The nanobody in this study covered a mixed surface on a DUF2185 domain-containing protein from Planctomycetota. The patch took in an acidic loop, strands bearing hydrophobic side chains, a glutamate in a helix and the end of the target chain. Nothing was measured: every structure and every effect on binding came from a model's predictions.

Target sequence: MPPPETGEDWPFEDPRNVATISLRRIVFSGRPVLYVEHDDEDGTWVMLDDEPMTEKDACVVALEEMVVRDPTLIELADLPCGWEARRDFVGGPWRRAKCAM

Starting nanobody: QVQLQESGGGLVQAGDSLRLSCAASGRTFILRVMGWFRQAPGKEREFVAGIRRRSTSTHYADFVKGRFTISRDNVKNTVYLQMNSLKPEDTAVYYCAARIYSSADYSAESFHYWGQGTQVTVSS

The predicted pose of the binder on its target:
């Protein structure tokens, strides 16, 4: 199925401004999103790369901000709460799984 | 910024119980998992127990064998470790830890926020 067009359509059930936890290097320095989690407790998204982080790396942005930076994230608009997804590179296939605890 | 503060450590006798607390402050809504690690002298820090922020999902190291229970008070942003049937080998500094994602990797390097530790000493 083709992805929805950017701009006018918003394919996520969540509002554009729902909180997304990411890394400063992704948001400000263009590092790739390679891990995504849709939290089952409050609907927050987590978007990380594959490198180690420290406590200073975390930042919070609107979901829309991440989609503008990487439109391929629209492929995860139907990722259920409590699920995660991983890929090896931007544009590669997402591997989905229920979050383990 | 997130700060974690442990309390409740002390000196007890074998067989006693003790309850540790970890209060989280700051941007606590970003935390997905909180938990406890311990470090005995001359040993590496090892995972004890973990809990998701607002759920009953818990995970325990094998050595716990039902003696310890992790729980959470969502009003106080506090996580507890109830330690029953304590043994001298439970003697260690206990650290509260937290991270921003939910994966099943419980290695110390997967956790990004740490408290300063609280000493638990179990005498025979």
């Amino acid at each position: 199925m083709p992805p929805p067009e950017t701009g006018e359509d918003w394919p996520f059930e969540d509002p554009r401004n729902v909180a997304t936890i990411s890394l400063r290097r992704i948001v400000f320095s263009g590092r790739p999103v390679l891990y995504v989690e849709h939290d089952d407790e409050d609907g927050t998204w987590v978007m990380l790369d594959d490198e180690p982080m420290t406590e200073k790396d975390a930042c919070v942005v609107a979901l829309e901000e991440m989609v503008v930076r990487d439109p391929t994230l629209i492929e995860l608009a139907d990722l259920p709460c409590g699920w995660e997804a991983r890929r090896d590179f931007v544009g590669g296939p997402w591997r989905r799984a229920k979050c383990a605890m | 910024q997130v700060q974690l503060q442990e309390s409740g450590g002390g000196l007890v006798q074998a067989g006693d119980s003790l309850r540790l607390s970890c209060a989280a402050s700051g941007r606590t809504f970003i935390l997905r998992v909180m938990g406890w690690f311990r470090q005995a002298p001359g040993k590496e820090r090892e995972f004890v127990a973990g809990i998701r922020r607002r759920s009953t999902s818990t995970h325990y190291a094998d050595f716990v064998k039902g003696r310890f229970t992790i729980s959470r008070d969502n009003v106080k942003n506090t996580v507890y470790l109830q330690m029953n049937s304590l043994k001298p080998e439970d003697t260690a500094v206990y650290y509260c830890a937290a991270r921003i994602y939910s994966s099943a990797d419980y290695s110390a390097e997967s956790f990004h926020y740490w408290g300063q530790g609280t000493q638990v000493t179990v005498s025979s």

Residues are numbered sequentially along each chain, not by an antibody scheme. At the start, the binder's CDR1 and CDR2 faced the target's D39 to D42 loop, while CDR3 stretched from the target's Y35 and L48 to M53 and E55. All three CDRs touched the target's terminal M101. Each candidate was built from, and compared with, the best design so far, called the working design.

## Candidate 1: S103Q, Y113E

The CDR3 substitutions S103Q and Y113E were predicted to be harmless, with no real gain. Binder S103 had only grazed the target, whereas the longer glutamine hydrogen-bonded to target R86. Like the tyrosine, binder E113 lay against target E55 and hydrogen-bonded to its backbone, but it brought like charges together. Binder V2 and R27 also gained contacts with E55, including a salt bridge from R27. Attraction and repulsion may have cancelled, and the starting design was kept.

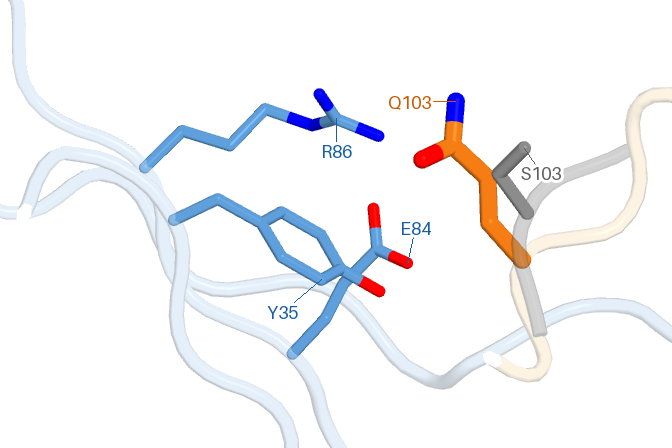
S103Q beside target Y35, E84 and R86, with the old side chain gray, the new one orange and target residues blue. Dashes in these pictures mark polar contacts in a single prediction; only those that persist from model to model count as bonds in the text.

## Candidate 2: R52K, S57R, Y106F

Predicted affinity was higher with R52K and S57R in CDR2 and Y106F in CDR3. Binder K52 kept the arginine's salt bridges to target D39 and D40, adding packing on E41 and a hydrogen bond to the M101 backbone. Binder S57 had simply rested against target M101, while R57 also formed a salt bridge with D40. Binder F106 packed on that methionine as the tyrosine had. Extra positive charge beside the acidic loop plausibly helped, although no substitution was tested alone. All three entered the working design.

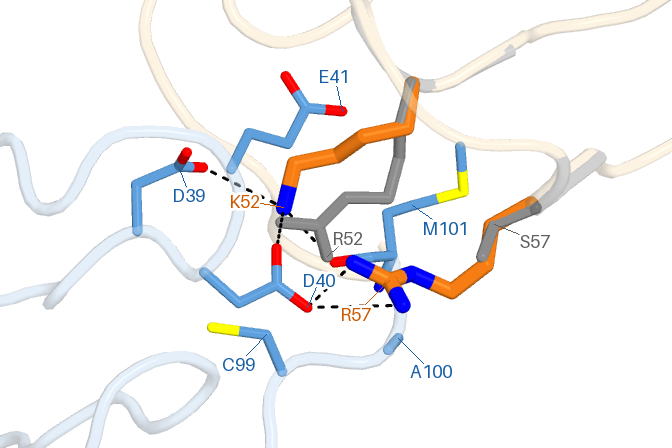
R52K and S57R with target D39, D40, E41 and M101.

## Candidate 3: R54L, Y113K

The modelled interface improved with R54L in CDR2 and Y113K in CDR3. Binder L54 preserved the packing and backbone hydrogen bond to target E41, neither of which needs a charged side chain. Binder K113 exchanged the tyrosine's hydrogen bond to the target E55 backbone for a salt bridge with its side chain. Elsewhere, binder F29 settled onto target A19 and I21, binder V2 met E55, and binder I100 left I21. The charge pairing and the new hydrophobic packing could both have contributed. Both substitutions were carried forward.

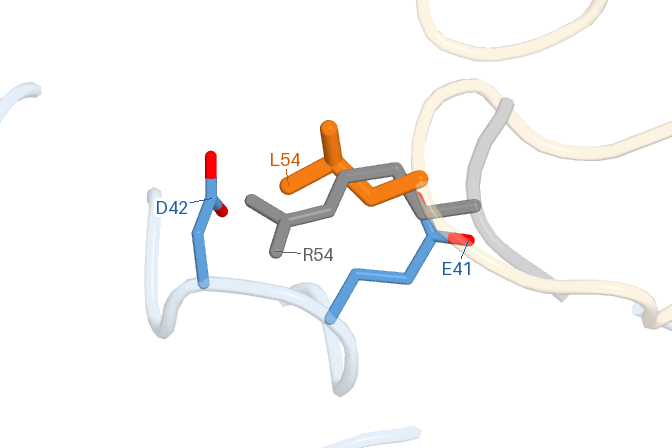
R54L next to target E41 and D42.

## Candidate 4: I100R, F106M

Together, I100R and F106M in CDR3 gave a large predicted loss. Binder I100 had packed on target L48 and M53, and binder F106 on target M101. The variant could not be placed reliably on the target, so its contacts are unknown. Burying a charge among hydrophobic side chains is costly, which makes the arginine a reasonable suspect, though the methionine may share the blame. The working design stood.

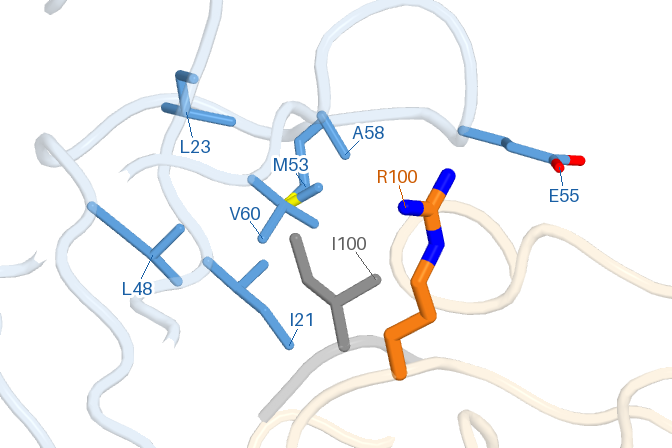
I100R amid target I21, L23, L48, M53 and A58.

## Candidate 5: L54F, S55N, R57G

The CDR2 trio L54F, S55N and R57G was predicted to be harmful. Binder F54 kept its hold on target E41 and extended to D42, but binder N55 retained only the backbone hydrogen bond from the serine's contacts with E41. Glycine at binder position 57 gave up the salt bridge to target D40 and most contact with M101. Binder K52 also lost its bridge to target D39. Weaker charge pairing with the loop probably outweighed the added packing, and the candidate was dropped.

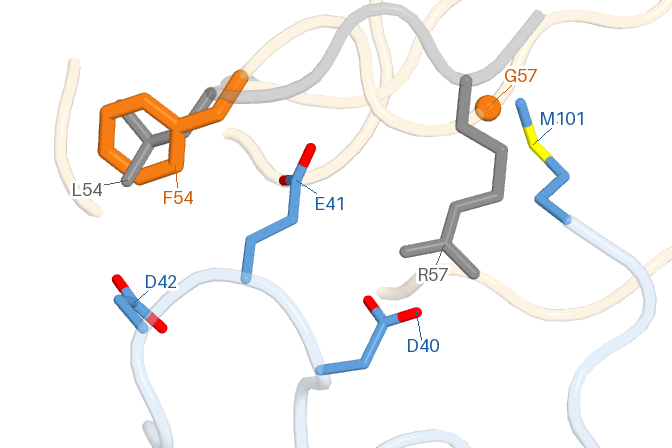
L54F and R57G with target D40, E41, D42 and M101.

## Candidate 6: L54H, Y101M

With L54H in CDR2 and Y101M in CDR3, the modelled interface deteriorated sharply. Binder H54 still touched target E41, but both it and binder S55 lost their backbone hydrogen bonds to that residue. Binder Y101 had packed on target Y35 and L48. The methionine kept L48 but left Y35 for target I21, L23, M53 and A58, while binder I100 lost M53. Broader contact therefore did not ensure a better fit, perhaps because it disturbed neighbouring interactions. Neither substitution was kept.

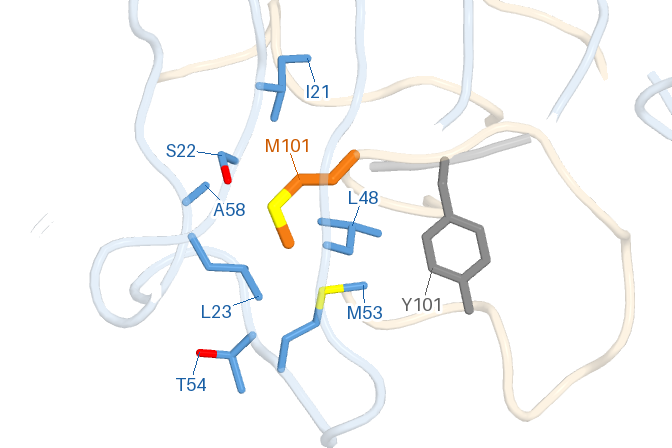
Y101M among target I21, L23, L48, M53 and A58.

## Candidate 7: R32Y, R57V

Predicted affinity was far lower after R32Y in CDR1 and R57V in CDR2. Binder R32 had packed on target I21 and V46 while forming salt bridges with D39 and D42, and binder R57 had paired with target D40. Neither replacement can form a salt bridge. No dependable pose emerged, so the lost charges offer only a likely explanation. Both arginines stayed.

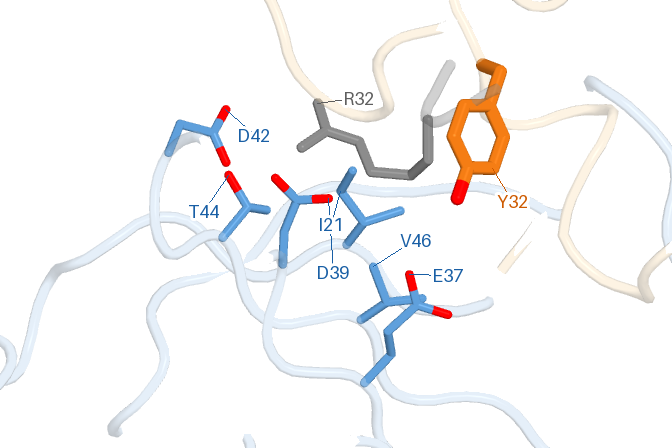
R32Y near target I21, D39, D42 and V46.

## Candidate 8: F29N, A104M

F29N in CDR1 and A104M in CDR3 were predicted to be very harmful as a pair. Binder F29 had covered target A19, I21 and V60, a nonpolar patch suited to an aromatic ring. The smaller, polar asparagine made no stable contact, and binder R32 lost target V46. Binder M104 packed on target A100, which the alanine had only brushed, but this apparently could not compensate. The candidate was set aside.

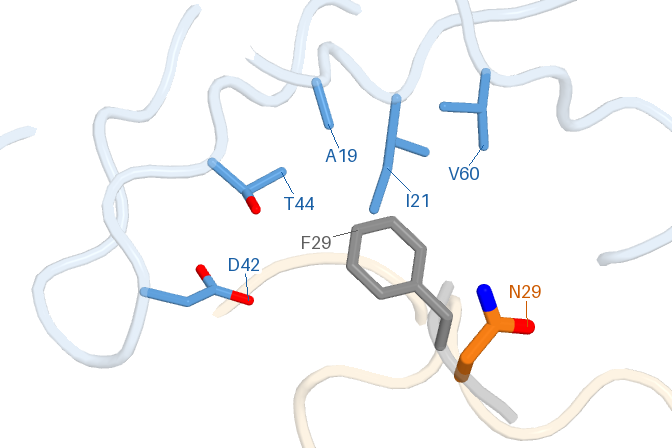
F29N by target A19, I21 and V60.

## Candidate 9: S102E, A104V

A large predicted loss followed S102E and A104V in CDR3. Binder S102 had hydrogen-bonded to target E37 through both backbone and side chain. The glutamate kept the backbone bond but placed negative charge near target E37, D39 and D40, where repulsion seems likely. Binder V104 gained packing on target A100, while binder R32 lost V46. The working design was unchanged.

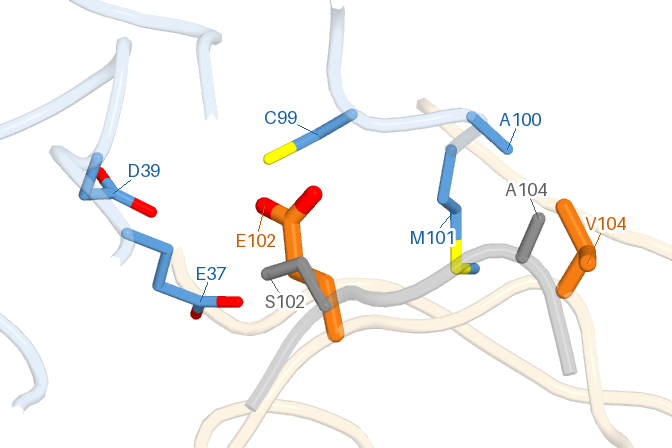
S102E and A104V with target E37, D39 and A100.

## Candidate 10: F29T, Y101S

The modelled interface deteriorated greatly with F29T in CDR1 and Y101S in CDR3. Binder T29 failed to hold the patch that phenylalanine had covered. Binder S101 still touched target Y35 but no longer reached L48, and binder R32 lost target I21. Shrinking both aromatic side chains presumably left hydrophobic surface uncovered, although their separate costs are unknown. Neither substitution went forward.

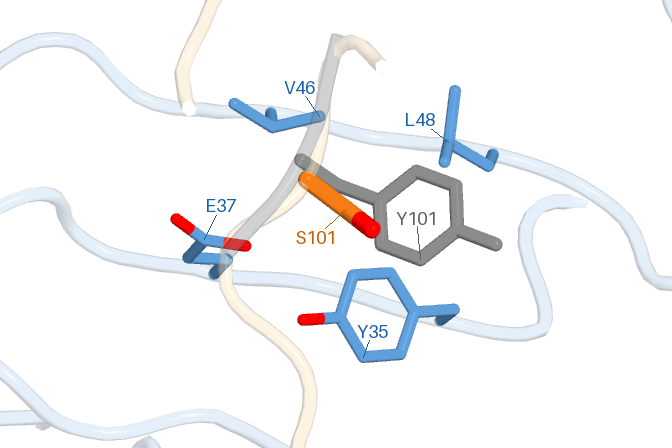
Y101S beside target Y35, V46 and L48.

## Candidate 11: K52R, L54R

Restoring the original CDR2 arginines through K52R and L54R left predicted affinity about the same. Binder R52 formed the same salt bridges to target D39 and D40 as the lysine. Binder R54 kept leucine's contacts with target E41, adding a hydrogen bond to its backbone and packing on D42. This suggests that the earlier gains owed more to the substitutions accompanying R52K and R54L. The working design retained K52 and L54.

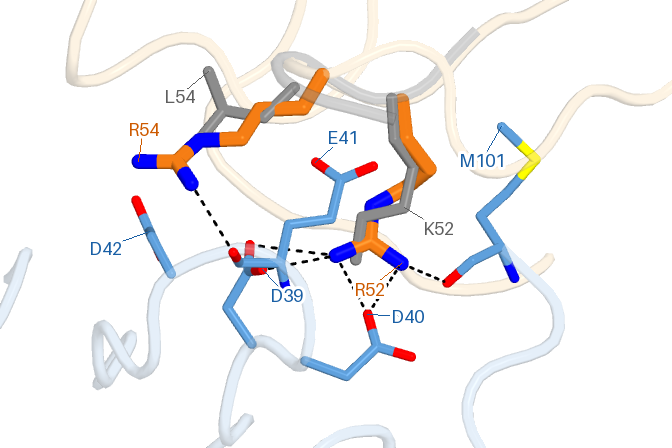
K52R and L54R with target D39, D40, E41, D42 and M101.

## Candidate 12: K52V, S55P

Predicted affinity fell steeply with K52V and S55P in CDR2. Binder K52 had bridged target D39 and D40, and binder S55 had hydrogen-bonded to target E41. Valine has no charge, while proline lacks both a hydroxyl and a backbone NH and restricts loop shape. Either could have undermined the fit, but the variant's placement was too uncertain to tell. It was discarded.

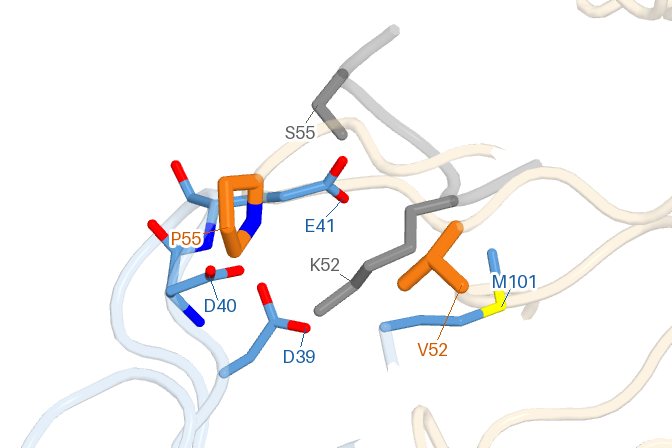
K52V and S55P, with the variant laid onto the earlier design's pose, near target D39, D40, E41 and M101.

## Candidate 13: I51V, S102R

I51V in CDR2 and S102R in CDR3 produced a predicted loss. Binder position 51 hardly met the target with either side chain. Binder R102 kept the backbone hydrogen bond to target E37 and gained a salt bridge with D40, packing on E37 and C99, and a hydrogen bond to the M101 backbone. These additions do not explain the result. As with glutamate, however, serine's side-chain hydrogen bond to target E37 disappeared, so a small donor may suit this site better. The working design stood.

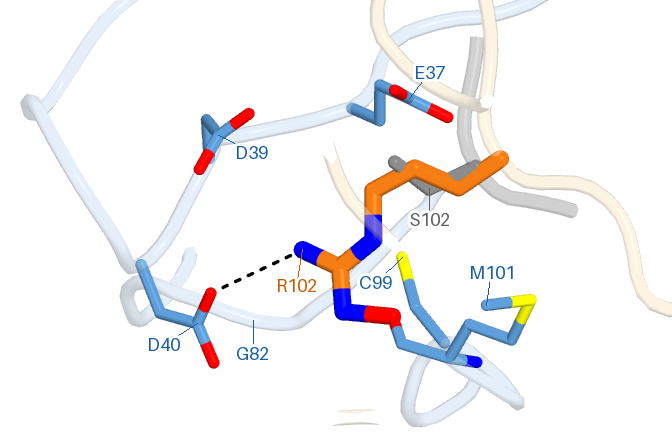
S102R among target E37, D40, C99 and M101.

## Candidate 14: T58V, H112D, K113H

Combining T58V in CDR2 with H112D and K113H in CDR3 was predicted to be strongly harmful. Binder V58 lost the threonine's marginal contact, while binder D112 packed on target M53 and T54 as histidine had. Binder H113 scarcely reached target E55, forfeiting lysine's salt bridge. Binder F29 and R32 also slipped off target I21. Losing positive charge near E55 may have loosened the wider interface, and none of the three was kept.

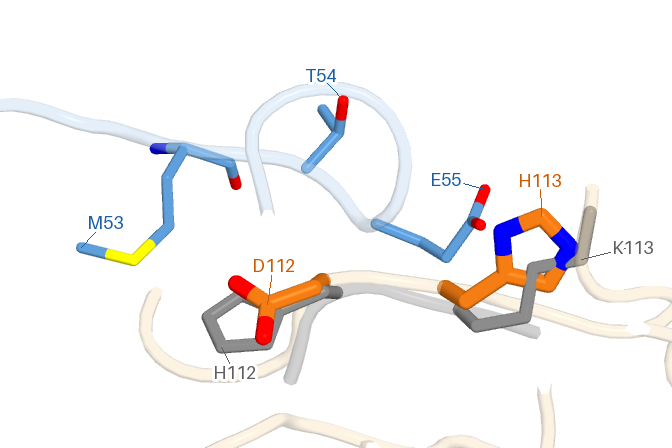
H112D and K113H beside target M53, T54 and E55.

## Candidate 15: T58S, I100L

T58S in CDR2 and I100L in CDR3 brought a predicted gain. Binder S58 remained at the fringe of target M101, like the threonine. Binder L100 still packed on target M53 but touched A58 in place of L48. Leucine branches farther from the backbone than isoleucine and may fit this hydrophobic site better, though the contacts alone do not establish why the pair helped. Both joined the working design.

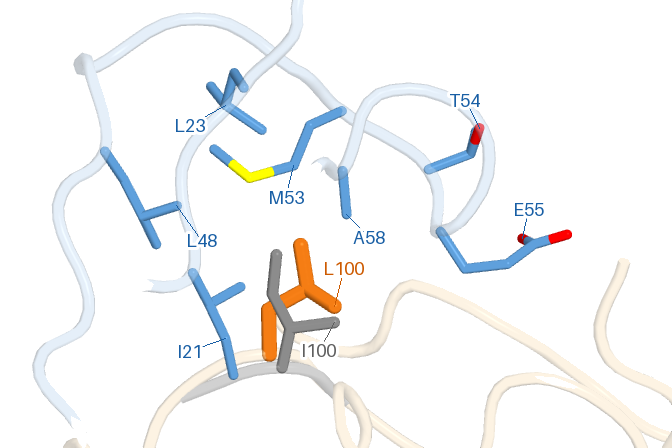
I100L with target I21, L48, M53 and A58.

## Candidate 16: F29Y, R32L, G50Y

The modelled interface deteriorated severely with F29Y and R32L in CDR1 and G50Y in CDR2. Binder Y29 held target V60 but lost A19, I21 and T44, perhaps because its hydroxyl suited the patch poorly. Binder L32 merely touched target D39, giving up arginine's salt bridges and its packing on I21, T44 and V46. Binder Y50 gained packing on target M101 while binder F106 lost it, suggesting competition for space. The candidate was not adopted.

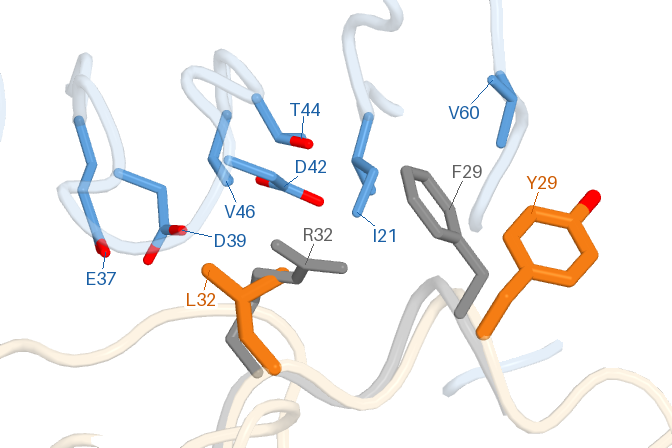
R32L and F29Y with target I21, D39, D42, T44, V46 and V60.

## The final design

Candidate 15 was the best overall, carrying R52K, R54L, S57R, T58S, I100L, Y106F and Y113K. Its interface was modelled with confidence, and its predicted affinity was far higher than that of the starting design.

Final nanobody: QVQLQESGGGLVQAGDSLRLSCAASGRTFILRVMGWFRQAPGKEREFVAGIKRLSTRSHYADFVKGRFTISRDNVKNTVYLQMNSLKPEDTAVYYCAARLYSSADFSAESFHKWGQGTQVTVSS

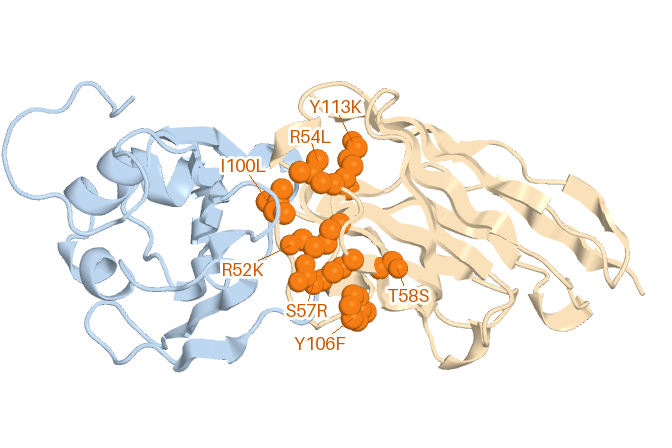
The final complex, with the target pale blue, the binder pale orange and side chains that differ from the start as orange spheres.

## What the target wants

Because substitutions came in groups, preferences at single positions remain inferences. The predictions favor positive charge facing the target's acidic residues: arginine at binder positions 32 and 57 and lysine or arginine at 52 for D39, D40 and D42, plus lysine at 113 for E55. They also favor keeping the CDR2 backbone hydrogen bonds to target E41, with either leucine or arginine at binder position 54, and serine at 102 to meet target E37.

On the hydrophobic surface, the predictions favor binder F29 over target A19, I21 and V60, binder L100 against target M53 and A58, and binder Y101 on target Y35 and L48. Binder F106 covers the target's terminal methionine.

They argue against removing the positive charges at binder positions 32, 52, 57 and 113, replacing F29 or Y101 with small polar residues, and putting a long charged side chain at 100 or 102. Extra contacts were seldom enough when established hydrogen bonds, salt bridges or packing were lost.